Side-chain replacements in a nanobody against a GntR family regulator

The site on this GntR family transcriptional regulator from Paratractidigestivibacter faecalis poses a problem of mixed chemistry. Its strands and neighboring loops present aromatic and aliphatic side chains alongside glutamates and arginines, so a binder has to cover nonpolar surface while accommodating charges of both signs. All structures and effects of sequence changes described here are inferred from computational predictions, with nothing measured.

Target sequence: MLILLLSFAPAPLRGRWNRPKSGPFAVEYVYIPIDLAAGFKYEDATGSIIKFASDKLGLKVSSIHKSVRAAMPTTEERARLQISFGQPLLEMERVAFLADGRPYEYALTRYRGDKFEYRAIDNL

Starting nanobody sequence: QVQLQESGGGLVQPGGSLRLSCAASGSISDLLFVGWYRQPPGKQREWVATIFRGGWISYADSVKGRFAISRDNAKNTVYLQMNDLKPEDTAVYYCNAPRIPRDSWGQGTQVTVSS

In silico complex, binder last:
Amino acid sequence: MLILLLSFAPAPLRGRWNRPKSGPFAVEYVYIPIDLAAGFKYEDATGSIIKFASDKLGLKVSSIHKSVRAAMPTTEERARLQISFGQPLLEMERVAFLADGRPYEYALTRYRGDKFEYRAIDNL
Amino acid sequence: QVQLQESGGGLVQPGGSLRLSCAASGSISDLLFVGWYRQPPGKQREWVATIFRGGWISYADSVKGRFAISRDNAKNTVYLQMNDLKPEDTAVYYCNAPRIPRDSWGQGTQVTVSS
């Protein structure tokens, strides 16, 4: 019934702490509708939230829209990512839509600009 | 904490138009997305439309083609233009957005479509 785009508590740094030799490289903020959050656990946020929709909710994500831009970190993001004020982020904003057009997942990922590269290949 | 205030509701005939406003107390450009929701009499609140900071827009099937969501960053306001209104569009309309530490619902604005 209610489609409420809620923040859980601020999404934790999606840690790459277990990646050898790279340290933290991104902060991610994820929002899903509250009525779809029943049974959603913290560990589900570390996996495929789109697969959670299909496997646990029986919902089909039909499209993902992405936008990439430069951004400057907040003070907290600088501390979490171990970067200085002048170091920029590469920000990826994503919305996953269900087949009926309803937004299922909104995600904002801010990557250290020195540790992440977005690449695309268009086949013609 | 950014506060949102709904306005622009009223009584309108079937086929008529209304524009709802969702005014923010702070910069609306800091909000990642703004959604419109409605609660028909005796029914549960339902999603209507969402506009995202990246410019993407989505509508519920029941309003697609009749309603248009937009935002004006200079006025710190999100609008819902409602055209070709039908009696089933009668509801209290709410806007909401993700805010830390928590989201909350405002009082809403009443839309009544009656002949």

Numbering is sequential along each chain and follows no antibody scheme. At the start, the binder's L32 and F33 in CDR1 rest on target Y31 and Y106. CDR2 supplies F52, R53, G54, W56 and S58, CDR3 supplies P98, and framework W47 meets the target loop at G101 to P103. Each design is made from the running best, initially the starting sequence.

In the presence of W56N, predicted binding appears diminished. The binder's tryptophan lies across target H65, K66, S67, E93, R94 and V95, whereas the asparagine variant cannot be placed reliably. A small polar amide probably cannot cover the same stretch of sheet. W56 stays.

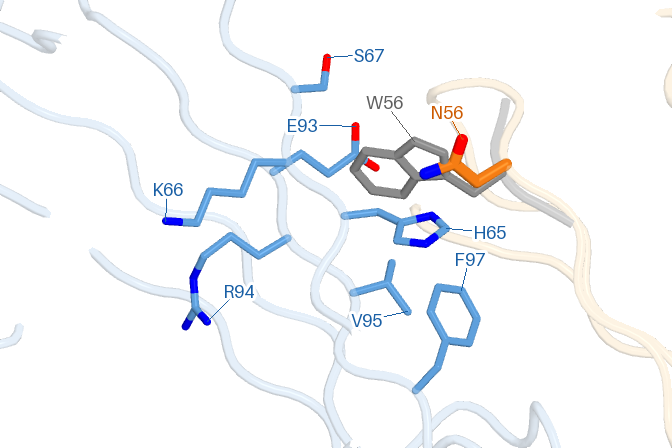
W56N, laid onto the earlier design's pose near target H65, S67, E93 and V95, with the old side chain gray, the new one orange and target residues blue. Each close-up shows one of several predicted models, with close polar atoms joined by dashes; some don't hold up in repeat predictions, and the text doesn't count them.

P98Q, in CDR3, is predicted to give a better binder. Glutamine rests against target Y31 as proline does, but the pose moves. Binder L32 reaches target L108, binder R53 gains a salt bridge to target E93, and binder S58 meets target P103, while binder W47 leaves target G101. The benefit may come from this resettling once proline's backbone constraint is lifted. P98Q is carried forward.

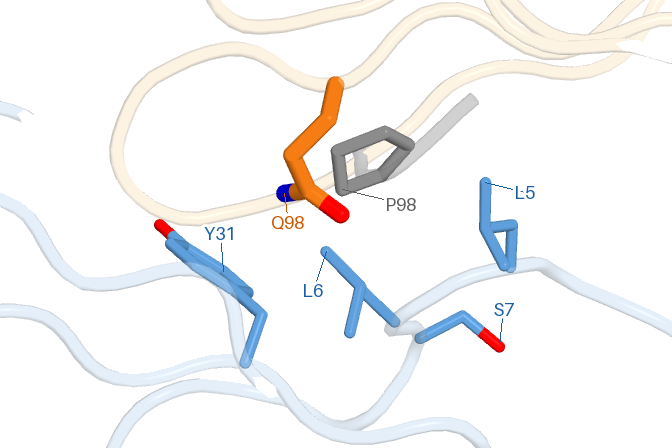
P98Q beside target L5, L6, S7 and Y31.

Once G54S is introduced in CDR2, the modelled binder becomes neither tighter nor weaker. Glycine only grazes target R69 and E93, and serine forms hydrogen bonds to both. Those bonds may merely repay the cost of taking polar groups out of water. The running best keeps glycine.

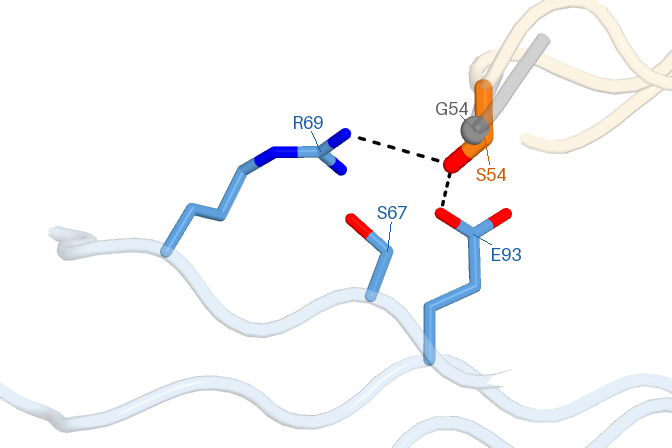
G54S with target S67, R69 and E93.

The G54H variant's predicted grip is looser than that of the running best. Histidine leans on target R69 and hydrogen-bonds to E93, but the binder shifts and its W56 loses contact with that glutamate. Since serine is tolerated, the ring's bulk is a plausible cause. The replacement is dropped.

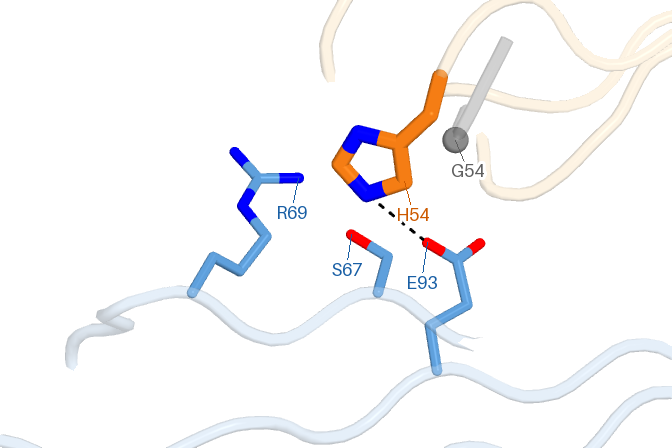
G54H with target S67, R69 and E93.

R99G, in CDR3, is expected to leave the binder holding the target about as tightly. Arginine and glycine each only brush target Y31, suggesting that the long charged side chain contributes little here. R99 is retained.

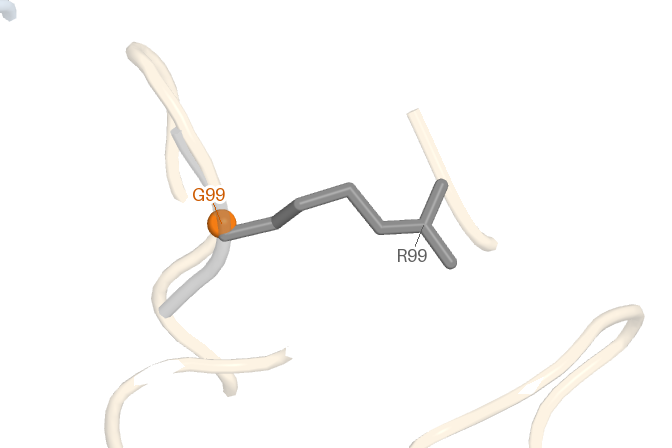
R99G, with no target residue near enough to be drawn.

With R53K in CDR2, computed binding appears enhanced. Arginine forms salt bridges with target E91 and E93 while sitting near the like charges of target R69 and R110. Lysine keeps the E91 bridge, lies against R69 and trades the E93 bridge for a backbone hydrogen bond. As the pose adjusts, binder G54 regains the backbone bond to E93 seen in the starting design, and binder L32 leaves target L108. The positive neighbors remain close, so better loop fit is a likelier explanation than relief of repulsion. R53K joins P98Q in the running best.

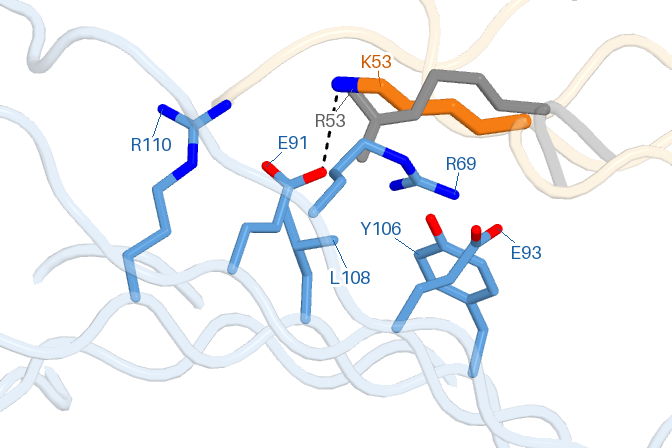
R53K among target R69, E91, E93 and R110.

For F52L, in CDR2, the prediction is a far worse binder. Phenylalanine nestles among target L5, V95, F97, P103 and Y106, and the leucine variant has no dependable placement. Hydrophobicity alone seems insufficient for this patch, which probably suits the reach and flat face of a ring. F52 stays.

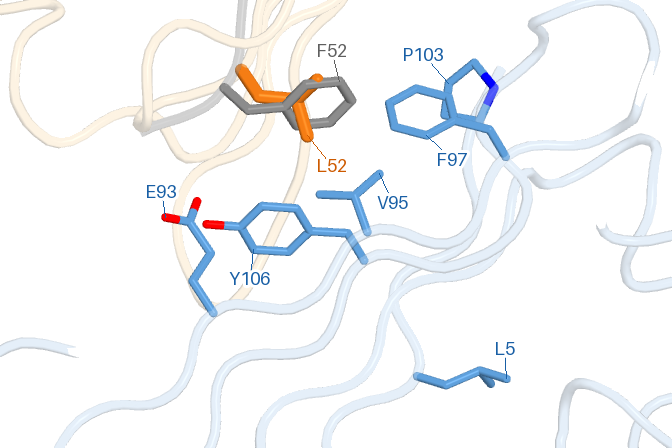
F52L near target V95, F97, P103 and Y106.

Once I100L is introduced in CDR3, predicted binding is essentially unchanged. Both isomers lie against target Y29, a contact that seems indifferent to where the side chain branches. The running best keeps I100.

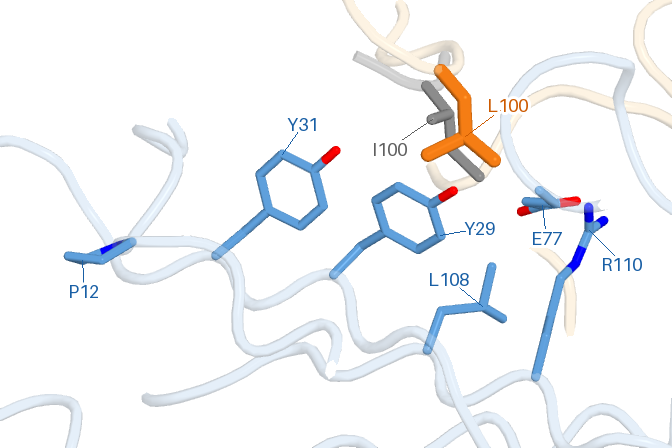
I100L near target P12, Y29 and Y31.

The L32V variant's modelled grip is looser than before. In CDR1, leucine touches target Y31 and Y106, but the shorter valine keeps only Y106. A new backbone hydrogen bond to that tyrosine and a contact between binder W47 and target R102 apparently fail to make up for the lost reach. L32 is retained.

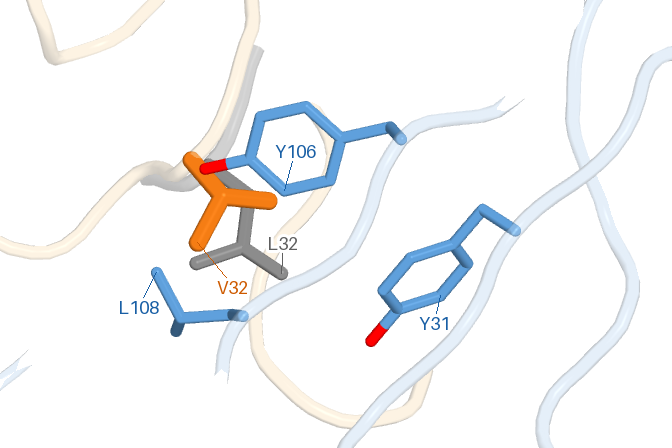
L32V beside target Y31, Y106 and L108.

S58F, in CDR2, is predicted to leave the binder holding the target far less tightly. Serine hydrogen-bonds to the backbone of target G101. Phenylalanine gives up that bond and settles on target F97 and P103, and in the altered pose binder F52 loses both of those partners while binder W47 loses P103. The new ring seems to compete for surface that its neighbors already cover. S58 stays.

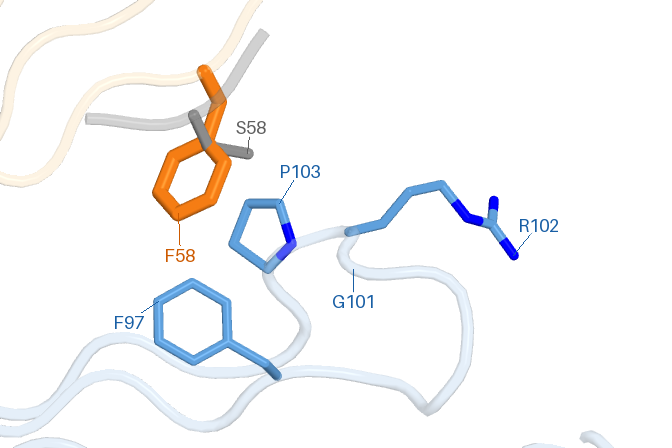
S58F with target F97, G101, R102 and P103.

In the presence of F33L, predicted binding appears greatly diminished. This CDR1 phenylalanine contacts target L5, Y31 and Y106, whereas leucine holds only Y106 and the binder moves. An aromatic face is probably what allows the position to span the tyrosines. The replacement is dropped.

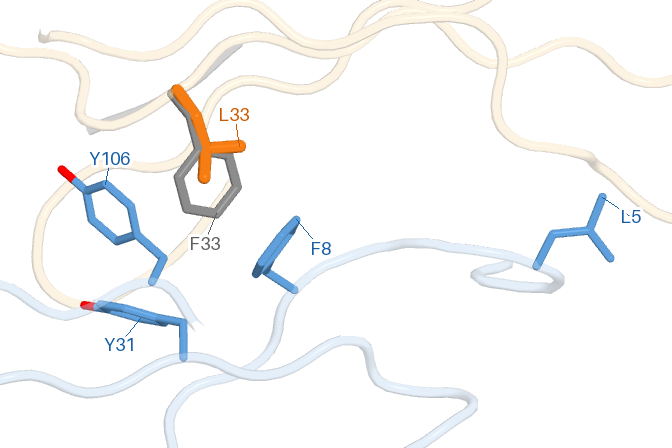
F33L with target L5, F8, Y31 and Y106.

D103L, in CDR3, is computed to be a roughly neutral change. Aspartate just skims target L6, and leucine finds no lasting partner, although the pose changes. Added hydrophobicity seems to offer nothing without a surface to settle on. D103 is retained.

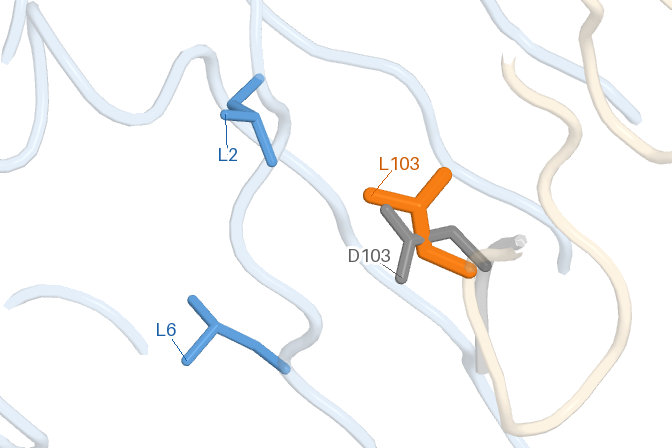
D103L near target L2 and L6.

Once S58D is introduced, the design becomes a much weaker binder in the prediction. Serine's bond to the backbone of target G101 gives way to a complex too uncertain to interpret. If the hydroxyl donates to a carbonyl there, a charged aspartate could not substitute, and neither could the phenylalanine tried earlier. Serine stays.

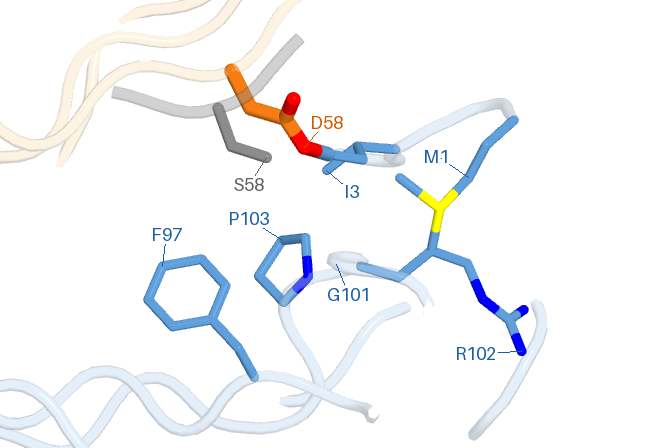
S58D near target F97, G101, R102 and P103.

The W56Y variant's computed grip is looser than before. Tyrosine keeps target H65 and picks up F97, but gives up tryptophan's contacts with K66, S67, E93 and V95. Aromatic character apparently does not replace the breadth of the indole. The running best keeps W56.

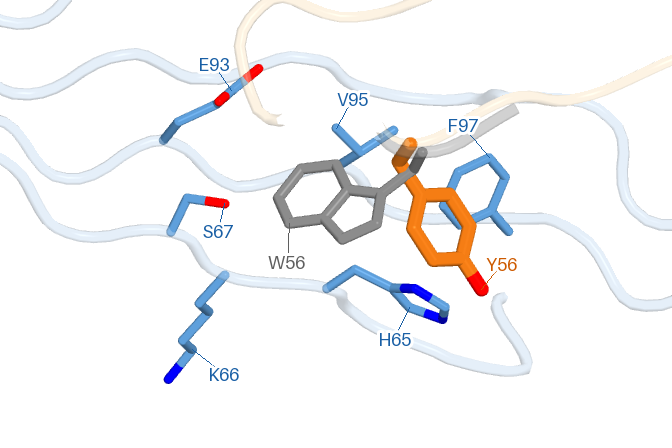
W56Y with target H65, K66, S67, E93, V95 and F97.

G54A is expected to leave the binder holding the target more tightly. Alanine makes the same backbone hydrogen bond to target E93 as glycine, and the pose shifts, so the contacts do not explain the gain. A methyl group might steady the loop without histidine's bulk or serine's polarity, though those were tried before R53K. G54A is carried forward with R53K/P98Q.

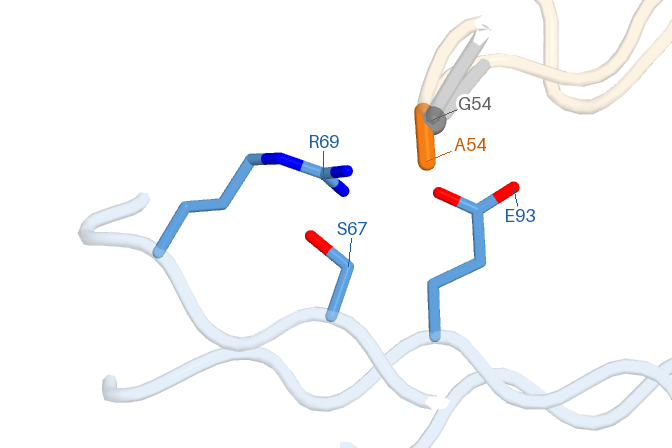
G54A with target S67, R69 and E93.

With F52D, modelled binding appears sharply diminished. The ring that lies on target V95, F97, P103 and Y106 is gone, and no trustworthy pose emerges. As with leucine, lost aromatic packing is the likely cause, here with the added cost of a charge facing nonpolar surface. F52 is retained.

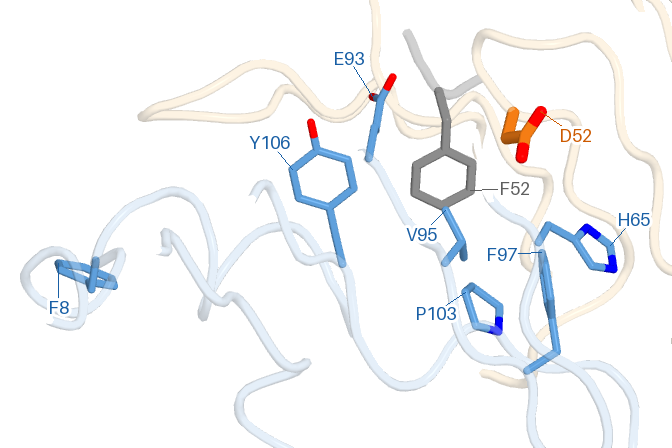
F52D near target V95, F97, P103 and Y106.

For D103E, the prediction is little or no change in binding. Aspartate has no persistent partner in the running best, and the longer glutamate only grazes target M1 as the pose moves. Like the leucine result, this suggests a peripheral position. D103 stays.

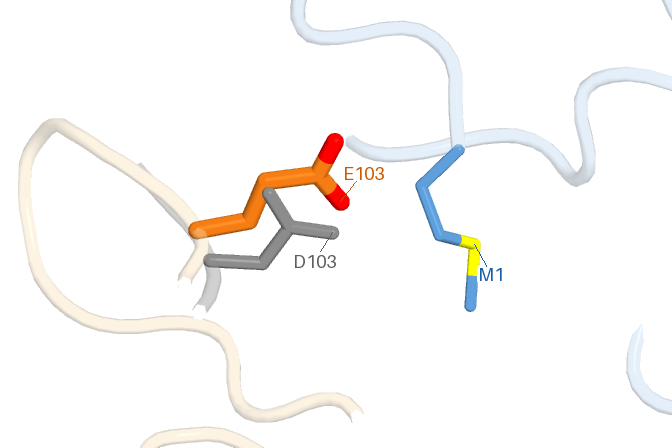
D103E near target M1.

Once F33W is introduced, the binder is predicted to be neither tighter nor weaker. Tryptophan rests on target Y31 and Y106 just as phenylalanine does. Set beside F33L, this suggests that spanning both tyrosines matters and that extra ring area adds little. The running best keeps F33.

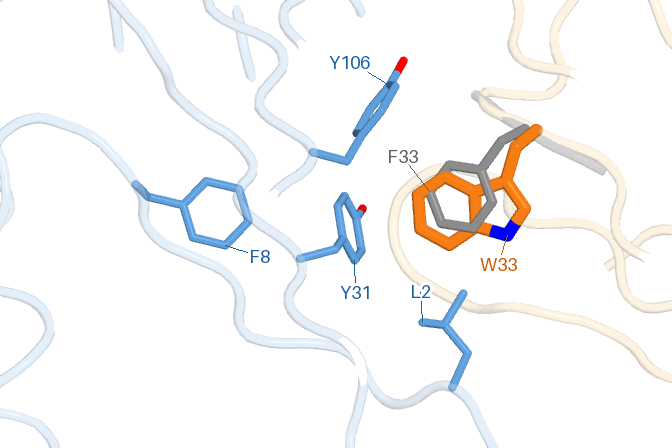
F33W with target L2, F8, Y31 and Y106.

The W56L variant's predicted grip is far looser than before. Leucine contacts target H65, V95 and F97 but loses K66, S67 and E93. The binder repositions, its S58 meeting target P103 and its K53 slipping off target R69. As with asparagine and tyrosine, a smaller side chain seems unable to span the strands, though the contacts do not show why leucine fares especially poorly. W56 stays.

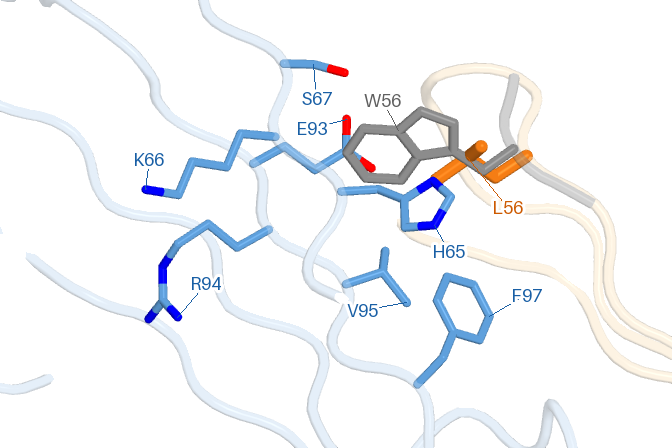
W56L with target H65, K66, S67, E93, V95 and F97.

The best design overall is R53K/G54A/P98Q. It is predicted to bind far better than the starting nanobody, with moderate confidence in the modelled interface.

Final sequence: QVQLQESGGGLVQPGGSLRLSCAASGSISDLLFVGWYRQPPGKQREWVATIFKAGWISYADSVKGRFAISRDNAKNTVYLQMNDLKPEDTAVYYCNAQRIPRDSWGQGTQVTVSS

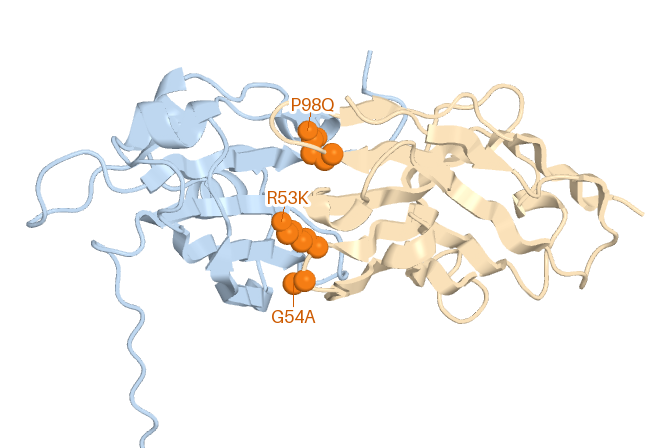
The whole final complex, with the target pale blue, the binder pale orange and the side chains of R53K/G54A/P98Q as orange spheres.

The predictions favor an interface carried by aromatic binder residues. Tryptophan at 56 spans the target strands around H65 to S67 and E93 to V95, and phenylalanine at 52 covers target V95, F97, P103 and Y106. Phenylalanine or tryptophan at 33, together with leucine at 32, reaches both target Y31 and Y106.

Around that core, they favor lysine at binder position 53 to pair with target E91, alanine at 54 with its backbone bonded to target E93, and serine at 58 to bond to the backbone of target G101. Glutamine is preferred to proline at 98, beside target Y31, while the replacements tried at binder positions 99, 100 and 103 make little difference. The changes they disfavor are shrinking 32 or 56, removing the ring at 33 or 52, placing a side chain as bulky as histidine at 54, and exchanging the hydroxyl at 58 for a large ring or a negative charge.